Designing a nanobody against a T9SS type A sorting domain

The target is a T9SS type A sorting domain-containing protein from Ignavibacteria: MNFRYITDTLLIAQQIFVQGETNIINEVKGSTEIYSYSLSQNYPNPFNSSTTINFSVHKESDVNLSIYNLLGELISTLVNEQKKPGHYEYEFNASDLSSGIYLYSIKAGSFMKIKKMVLLR

The starting nanobody, numbered sequentially along its chain, is: EVQLVESGGGLVQAGGSLRLSCAASGSTSGYDVTRWYRQAPGKQRELVASIIFNIFPAYVDSVKGRFTISRDNAENTLYLQMNSLKPEDTAVYYCWDNQDPRTRNDYWGQGTQVTVSS

Backbone model:
């Protein structure tokens, strides 16, 4: 291990310590600088007429957020646009739908996830 | 544009198995939903199974427990594993793809014949 490596290692460790605290602080301060890809369970669930779907984007991505029935037939597309890194919240209005189980899916770059939601009228 | 080519059909005795493949070619923006349909002589084309991405399969009641839909996103290929085949499964099987939800363009294969003899 060369002298340069030892020096770089010490600088990296110091930056990791400071950035570790900074990252923790940033996450506590609203999680606005470092995000992961995620799709959360809708809330409320079950829901009566409307529900909220939350997701997070890690890198700028084309995002599709869509609603399907249990046979995979498209009901609605809530998002079909590019999103910057961040946390996002969308309302789904199901006033015209029957009670039942529905699916919501996200595609954000290579991230793909599906969850179920329950409409009780 | 997407081109779909089905394969794997043929003649099989009741109780037997077949695996259908649907190879997709052409430019895609991603996959939302892909499906298998079938059409028996003198009947309307009917849904058999759907899959969202490669994650959530769905089946009509008549094939549940016997058929398995799957998708290999790396190979851009849709599969239908058909087990415990019955004469009523005799039909031309078609793959269907809607790879661009913005346009809702439907793409169909030319079909592959499945014949189940008793």
């Amino acid at each position: 291990m060369n002298f340069r490596y030892i020096t770089d290692t010490l600088l990296i460790a110091q930056q990791i310590f400071v950035q570790g605290e900074t990252n923790i602080i940033n996450e506590v301060k609203g999680s606005t600088e470092i995000y992961s890809y995620s799709l959360s369970q809708n809330y409320p669930n079950p829901f009566n007429s409307s529900t909220t779907i939350n997701f997070s984007v890690h890198k700028e991505s084309d995002v599709n957020l869509s609603i399907y029935n249990l046979l995979g037939e498209l009901i609605s597309t809530l998002v079909n646009e590019q999103k910057k890194p961040g946390h996002y919240e969308y309302e789904f209005n199901a006033s015209d739908l029957s009670s039942g189980i529905y699916l919501y899916s996200i595609k954000a770059g290579s991230f793909m996830k599906i969850k179920k939601m329950v409409l009780l009228r | 544009e997407v081109q779909l080519v089905e394969s794997g059909g043929g003649l099989v005795q009741a109780g037997g198995s077949l695996r259908l493949s649907c190879a997709a070619s052409g430019s895609t923006s991603g996959y939302d939903v892909t499906r298998w349909y079938r059409q028996a002589p003198g009947k309307q084309r009917e849904l058999v199974a759907s899959i969202i991405f490669n994650i959530f399969p769905a089946y009509v009641d008549s094939v549940k427990g016997r058929f398995t839909i799957s998708r290999d996103n790396a190979e851009n290929t849709l599969y239908l594993q058909m087990n415990s085949l019955k004469p009523e499964d005799t039909a031309v099987y078609y793959c269907w793809d809607n790879q661009d939800p913005r346009t809702r363009n439907d793409y169909w294969g030319q079909g592959t014949q499945v014949t189940v003899s008793s």

All structures and binding changes here are computed predictions, not laboratory measurements.

What happens when the starting nanobody receives Phe56Lys/Ala58Phe? Predicted affinity falls sharply. In the current lead, these two CDR2 residues rest on a largely hydrophobic patch of the target, Phe56 against Leu70, Leu103 and Lys116, and Ala58 against Leu71. The mutant cannot be placed reliably. A positive charge beside the target's Lys116 may be unwelcome, as may a large ring at 58.

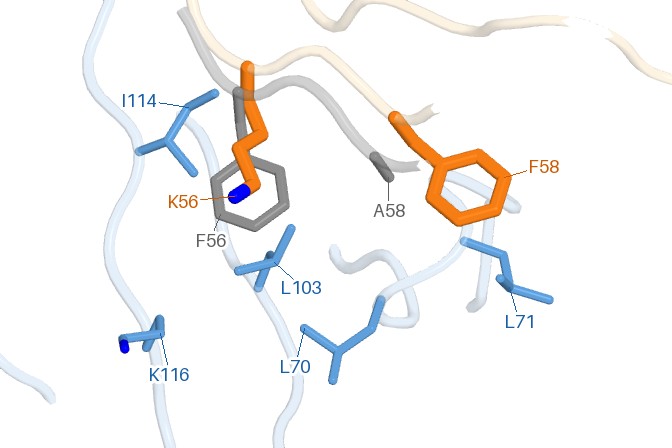
Phe56Lys/Ala58Phe near target Leu70, Leu71, Leu103 and Lys116, with old side chains gray, new ones orange and target residues blue. Only one of the repeated predictions is pictured each time, with dashes for its possible hydrogen bonds; the text follows the consensus of the predictions, so the two can differ.

How does Asp32Gly/Arg102Lys/Arg104Lys fare? Predicted affinity holds about level, and the lead stays. In CDR3, Lys102 lies against the target's Asn80 as arginine did, and position 104 has no lasting contact either way. In CDR1, position 32 stays marginal, while Tyr31 gains the target's Lys107. Conservative or peripheral swaps seem to matter little here.

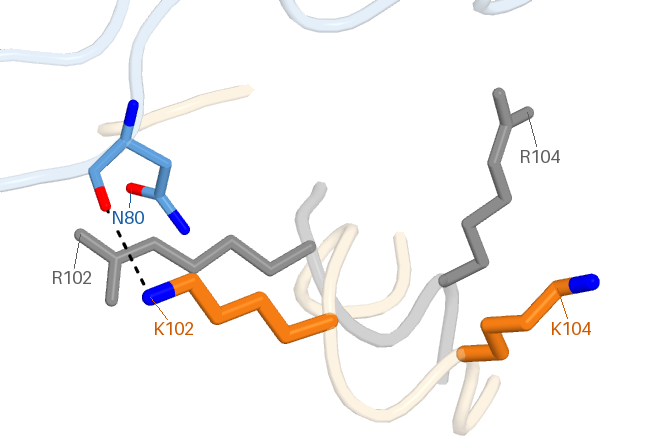
Arg102Lys/Arg104Lys, shown with target Asn80.

What does Arg35Leu/Ile52Tyr do? It brings a large fall in predicted affinity. The lead's Arg35, in CDR1, hydrogen-bonds to the backbone of the target's Gly72, while Ile52, in CDR2, nestles among target Tyr68, Gly72 and Ile114. The mutant has no dependable pose. Leucine's side chain cannot make that bond, and tyrosine may be too bulky for the isoleucine's place.

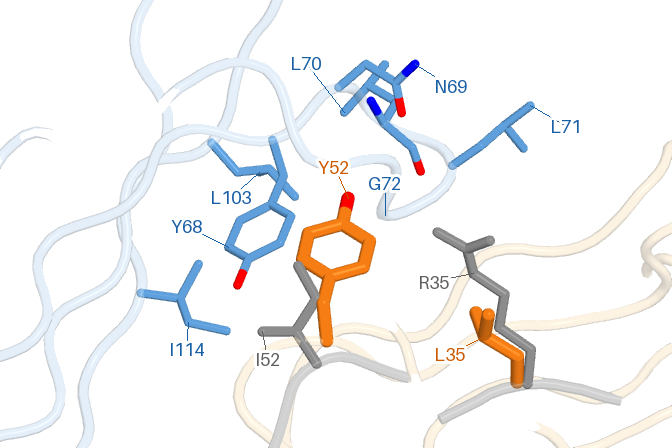
Arg35Leu/Ile52Tyr beside target Tyr68, Gly72 and Ile114.

What about Asp32Asn/Arg35Ala/Pro101Tyr? Predicted affinity falls steeply, and the binding position becomes uncertain. The lead's Asp32 and its CDR3 residue Pro101 only graze the target near Asn64. Losing the bond from Arg35 to the target's Gly72 is therefore the likeliest cause, though the swaps cannot be separated.

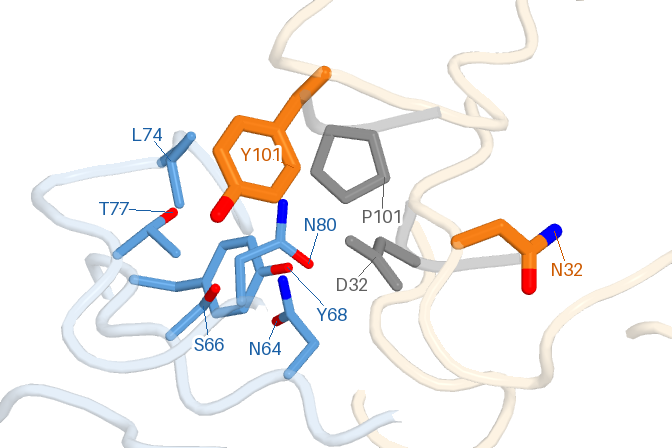
Asp32Asn/Pro101Tyr near target Asn64 and Tyr68.

How does Gly30Thr/Ile55Val/Ala58Gly compare with the lead? Its predicted affinity falls. Thr30, in CDR1, gains a hydrogen bond to the target's Lys107, but the nanobody's Phe53 loses that lysine. In CDR2, Ile55 lay against target Met112 and Ile114, whereas the shorter valine only brushes Ile114, and Gly58 scarcely reaches target Leu71. The lost packing may outweigh the new bond.

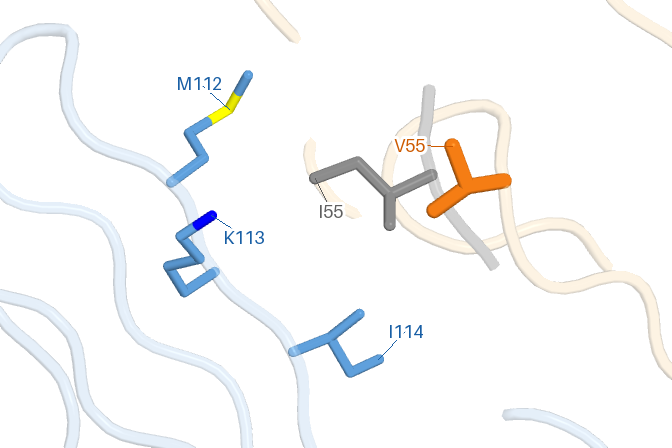
Ile55Val with target Met112 and Ile114.

What follows from Gly30Ala/Arg102Val? Predicted affinity falls here too. Ala30, like glycine, hardly meets the target's Lys107. Val102 keeps only a faint touch on target Asn80, although Arg35 adds contact with target Glu73. Since lysine was tolerated at 102, valine may simply lack the reach.

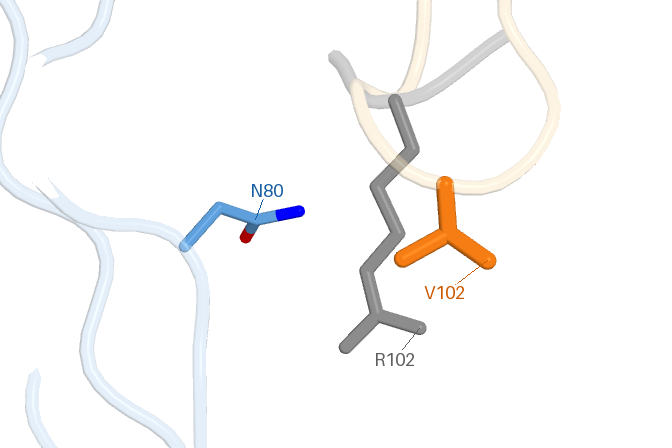
Arg102Val next to target Asn80.

What is the effect of Arg35Asn/Phe53Ile/Phe56Val? The fall in predicted affinity is large. Phe53, in CDR2, covered the target's Ser105, Ile106, Lys107, Met112 and Ile114, and isoleucine retains only Ser105. Val56 gives up the old ring's contacts, and Asn35 loses the bond to target Gly72. The nanobody shifts, bringing its Tyr37 and Leu47 onto target Glu73. Smaller side chains apparently cannot hold the original arrangement.

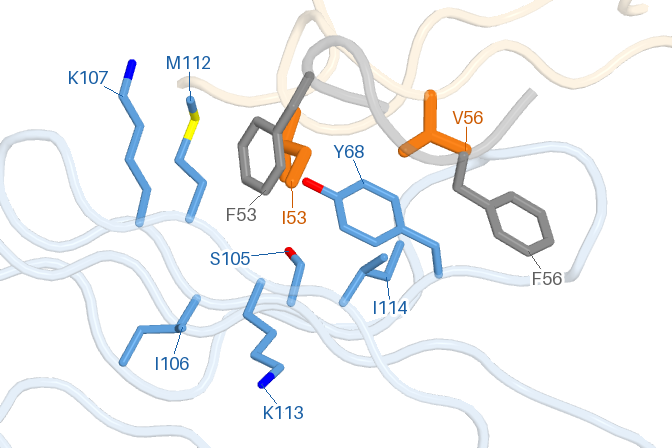
Phe53Ile/Phe56Val with target Ser105, Lys107, Met112 and Ile114.

Where does Phe53Tyr/Arg104Gly/Asn105Ile leave the design? Predicted affinity falls a long way. Tyr53 keeps the target's Lys107 and Met112 but loses Ser105, Ile106 and Ile114. The two CDR3 positions make no stable contact before or after. The added hydroxyl could be responsible, but so could a change in the shape of CDR3.

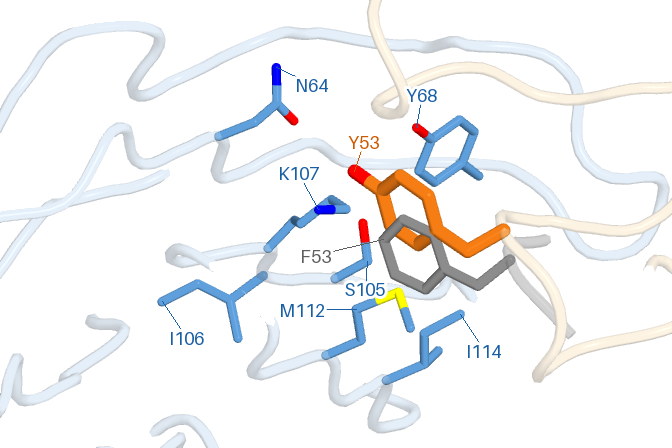
Phe53Tyr among target Ser105, Ile106, Lys107, Met112 and Ile114.

What comes of Val33Gln/Phe56Trp/Arg102Phe? Predicted affinity falls. In CDR1, Gln33 exchanges valine's contact with the target's Tyr68 for a hydrogen bond to the Gly72 backbone. Trp56 trades target Leu70 for Ile114, and Phe102 spreads over target Asp62, Asn80 and Glu81. Pro101 gains a backbone bond to target Asn80, while Ile55 loses target Met112. With so much gained, the contacts do not explain the fall.

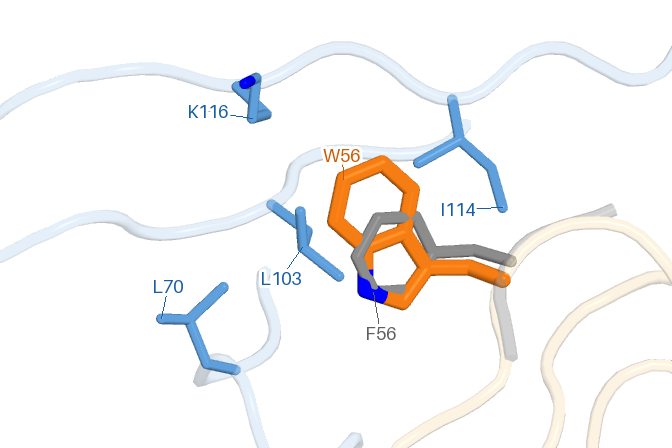
Phe56Trp with target Leu70, Leu103, Ile114 and Lys116.

How does the nanobody respond to Asp32Val/Arg35Leu/Arg102Ser? Its predicted affinity falls heavily. Val32 and Ser102 have no lasting hold on the target, and Leu35 merely skims target Gly72. The nanobody again slides onto target Glu73, and its Ile55 leaves Met112 and Ile114. Every mutant lacking Arg35 has suffered a large fall, which suggests that this arginine anchors the pose.

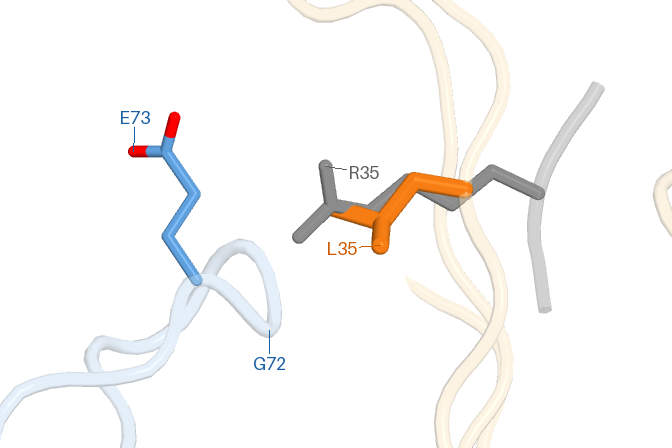
Arg35Leu beside target Gly72 and Glu73.

What happens with Gly30Pro/Asp32Ala/Ala58Val? Predicted affinity falls sharply, and no trustworthy pose emerges. The lead's Gly30 and Asp32 have only slight contacts to lose, but proline could distort CDR1. Branched valine may also crowd the target's Leu71, where alanine fitted, echoing the mutant with phenylalanine at 58.

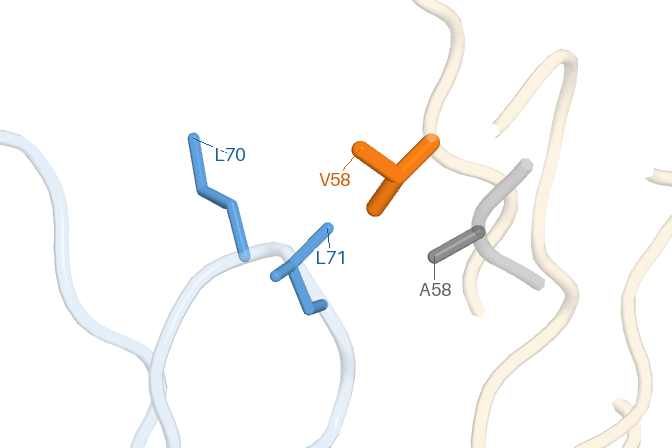
Ala58Val near target Leu70 and Leu71.

What does Asp32Leu/Ile52Leu/Ile55Leu bring? A large fall in predicted affinity results, with no settled placement on the target. Both isoleucines pressed on the target's Ile114, while Asp32 was peripheral. Leucine is as large and as hydrophobic as isoleucine but branches farther from the backbone, so exact shape may matter here. The swap at 32 could also contribute.

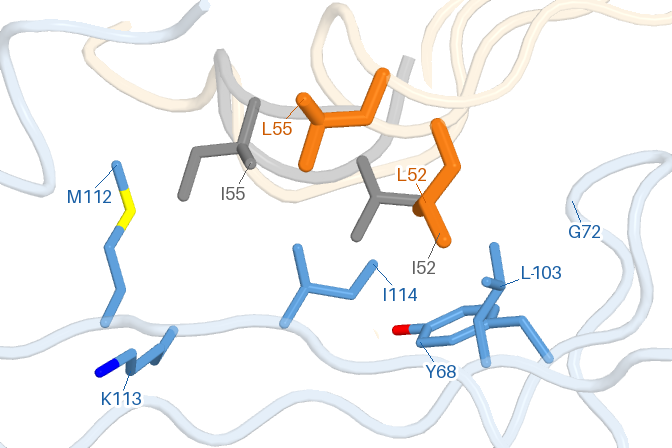
Ile52Leu/Ile55Leu with target Tyr68, Met112 and Ile114.

How does Ala58Gly/Pro101Ile fare? Predicted affinity rises, and this mutant becomes the current lead. Proline only grazed the target's Asn64, whereas Ile101 sits against both Asn64 and Lys107. Gly58 has little contact, but framework residues Leu47 and Val60 now meet target Glu73 and Leu71. Asp32 also gains target Lys107, though Ile55 loses Met112. Glycine may let the framework approach, but it appeared in an earlier fall as well, so the added packing at 101 is the more plausible source of the gain.

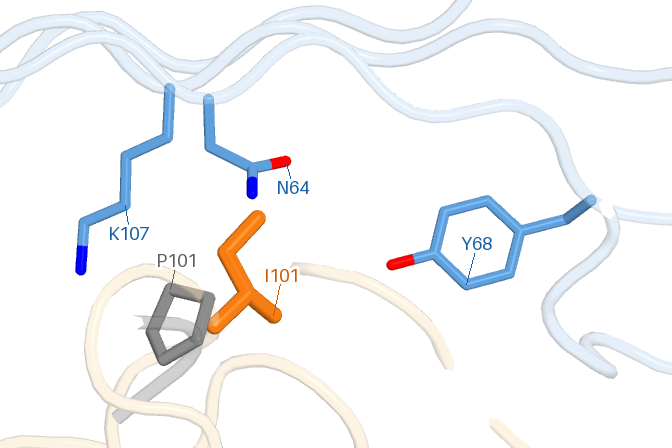
Pro101Ile with target Asn64, Tyr68 and Lys107.

What is the result of Ser50Glu/Tyr59Ser/Asp100Tyr? Predicted affinity falls far below that of the new lead, and the pose is unreliable. In CDR2, Ser50 hydrogen-bonded to the backbone of the target's Leu71, which Tyr59 lightly touched. In CDR3, Asp100 formed a salt bridge with target Lys107. Tyrosine cannot keep that bridge, and glutamate puts a longer, negative side chain near the target loop bearing Glu73. Either could be costly.

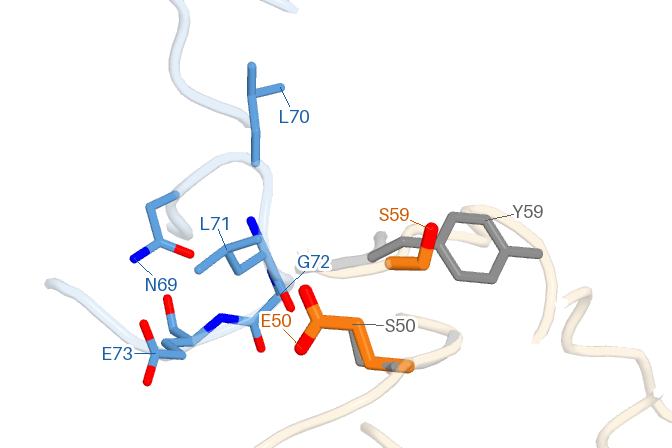
Ser50Glu/Tyr59Ser along the target loop from Leu70 to Glu73.

What about Gly30Ser/Phe53Tyr/Arg102Phe? Predicted affinity rises, and all three swaps pass into the lead. Arg102 had been touching the target's Asp62 and Glu81 and hydrogen-bonding to Asn80. Phe102 instead lies across target Asp62, Val63, Asn64 and Lys107, with a backbone bond to Asn80. Tyr53 keeps all of phenylalanine's contacts this time, and Ser30 just reaches target Lys107. Ile55 regains target Met112, though Asp100 loses its salt bridge. Broader packing probably helps, and since Tyr53 and Phe102 each appeared in earlier falls, their value seems to depend on the surrounding residues.

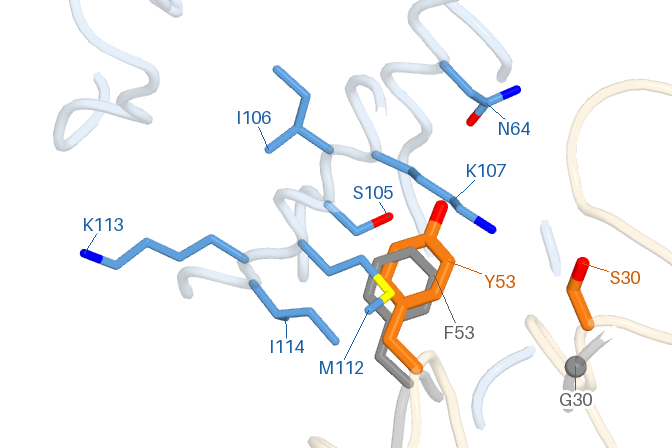
Gly30Ser/Phe53Tyr with target Ser105, Lys107, Met112 and Ile114.

What does Val33Gln/Phe56Trp/Asn98Leu do to this lead? Predicted affinity rises, and the swaps are kept. Val33 had only a faint contact with the target's Tyr68, and Gln33 joins Arg35 in bonding to the backbone of target Gly72. Trp56 holds target Leu103, Ile114 and Lys116 but releases Leu70. Position 98, in CDR3, stays clear of the target. Ser30 gains a hydrogen bond to target Lys107, while Tyr53, Ile101 and Arg104 each lose a contact. Gln33 and Trp56 were also part of an earlier fall, so the difference presumably comes from the revised lead, from Leu98, or from both.

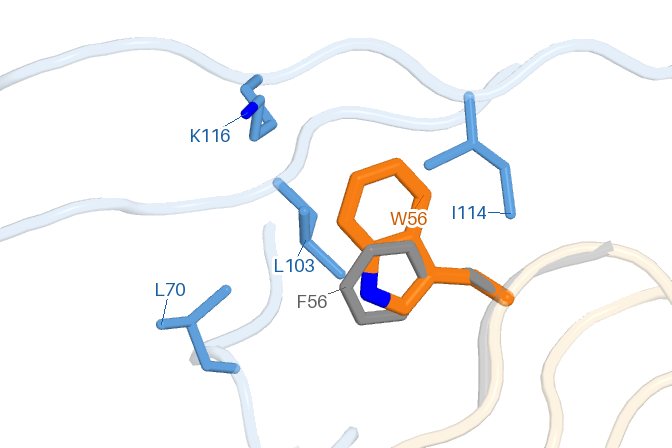
Phe56Trp beside target Leu70, Leu103, Ile114 and Lys116.

This mutant is the best design overall, with a confidently modelled interface and a predicted affinity far above the starting nanobody's. It carries Gly30Ser/Val33Gln/Phe53Tyr/Phe56Trp/Ala58Gly/Asn98Leu/Pro101Ile/Arg102Phe, and its sequence is: EVQLVESGGGLVQAGGSLRLSCAASGSTSSYDQTRWYRQAPGKQRELVASIIYNIWPGYVDSVKGRFTISRDNAENTLYLQMNSLKPEDTAVYYCWDLQDIFTRNDYWGQGTQVTVSS

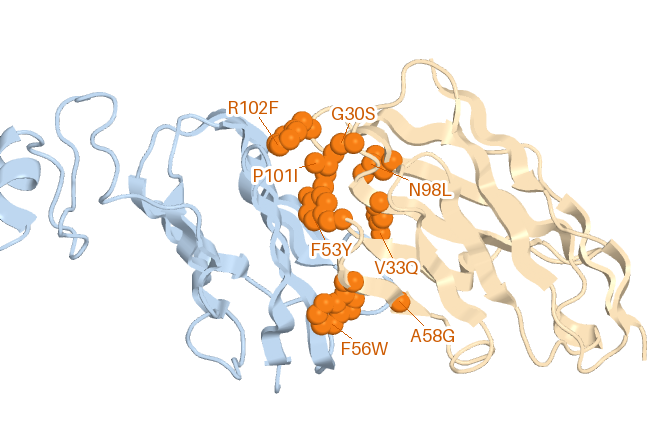
The whole final complex, with the target pale blue, the nanobody pale orange and side chains that differ from the start as orange spheres.

What does this target want from a binder? The predictions favor a close hydrophobic fit over the target's strands around Ile114, with isoleucines at nanobody positions 52 and 55 and aromatic rings at 53 and 56. At the target's Gly72 backbone, they favor long hydrogen-bond donors, Arg35 above all, joined by Gln33 in the best design. Beside target Leu71, they favor small residues at 50 and 58, with framework Leu47 and Val60 packing against that loop. Around target Asn64, they favor Ile101 and Phe102 together, while Ser30 and Asp32 give the target's Lys107 polar and charged partners.

The predictions argue against replacing Arg35, shrinking or reshaping the CDR2 hydrophobic residues, putting lysine at 56, enlarging 50 or 58, and using short side chains at 102. Because every mutant combines several swaps, these preferences are inferences, and a swap that accompanies a fall in one design can belong to a rise in another.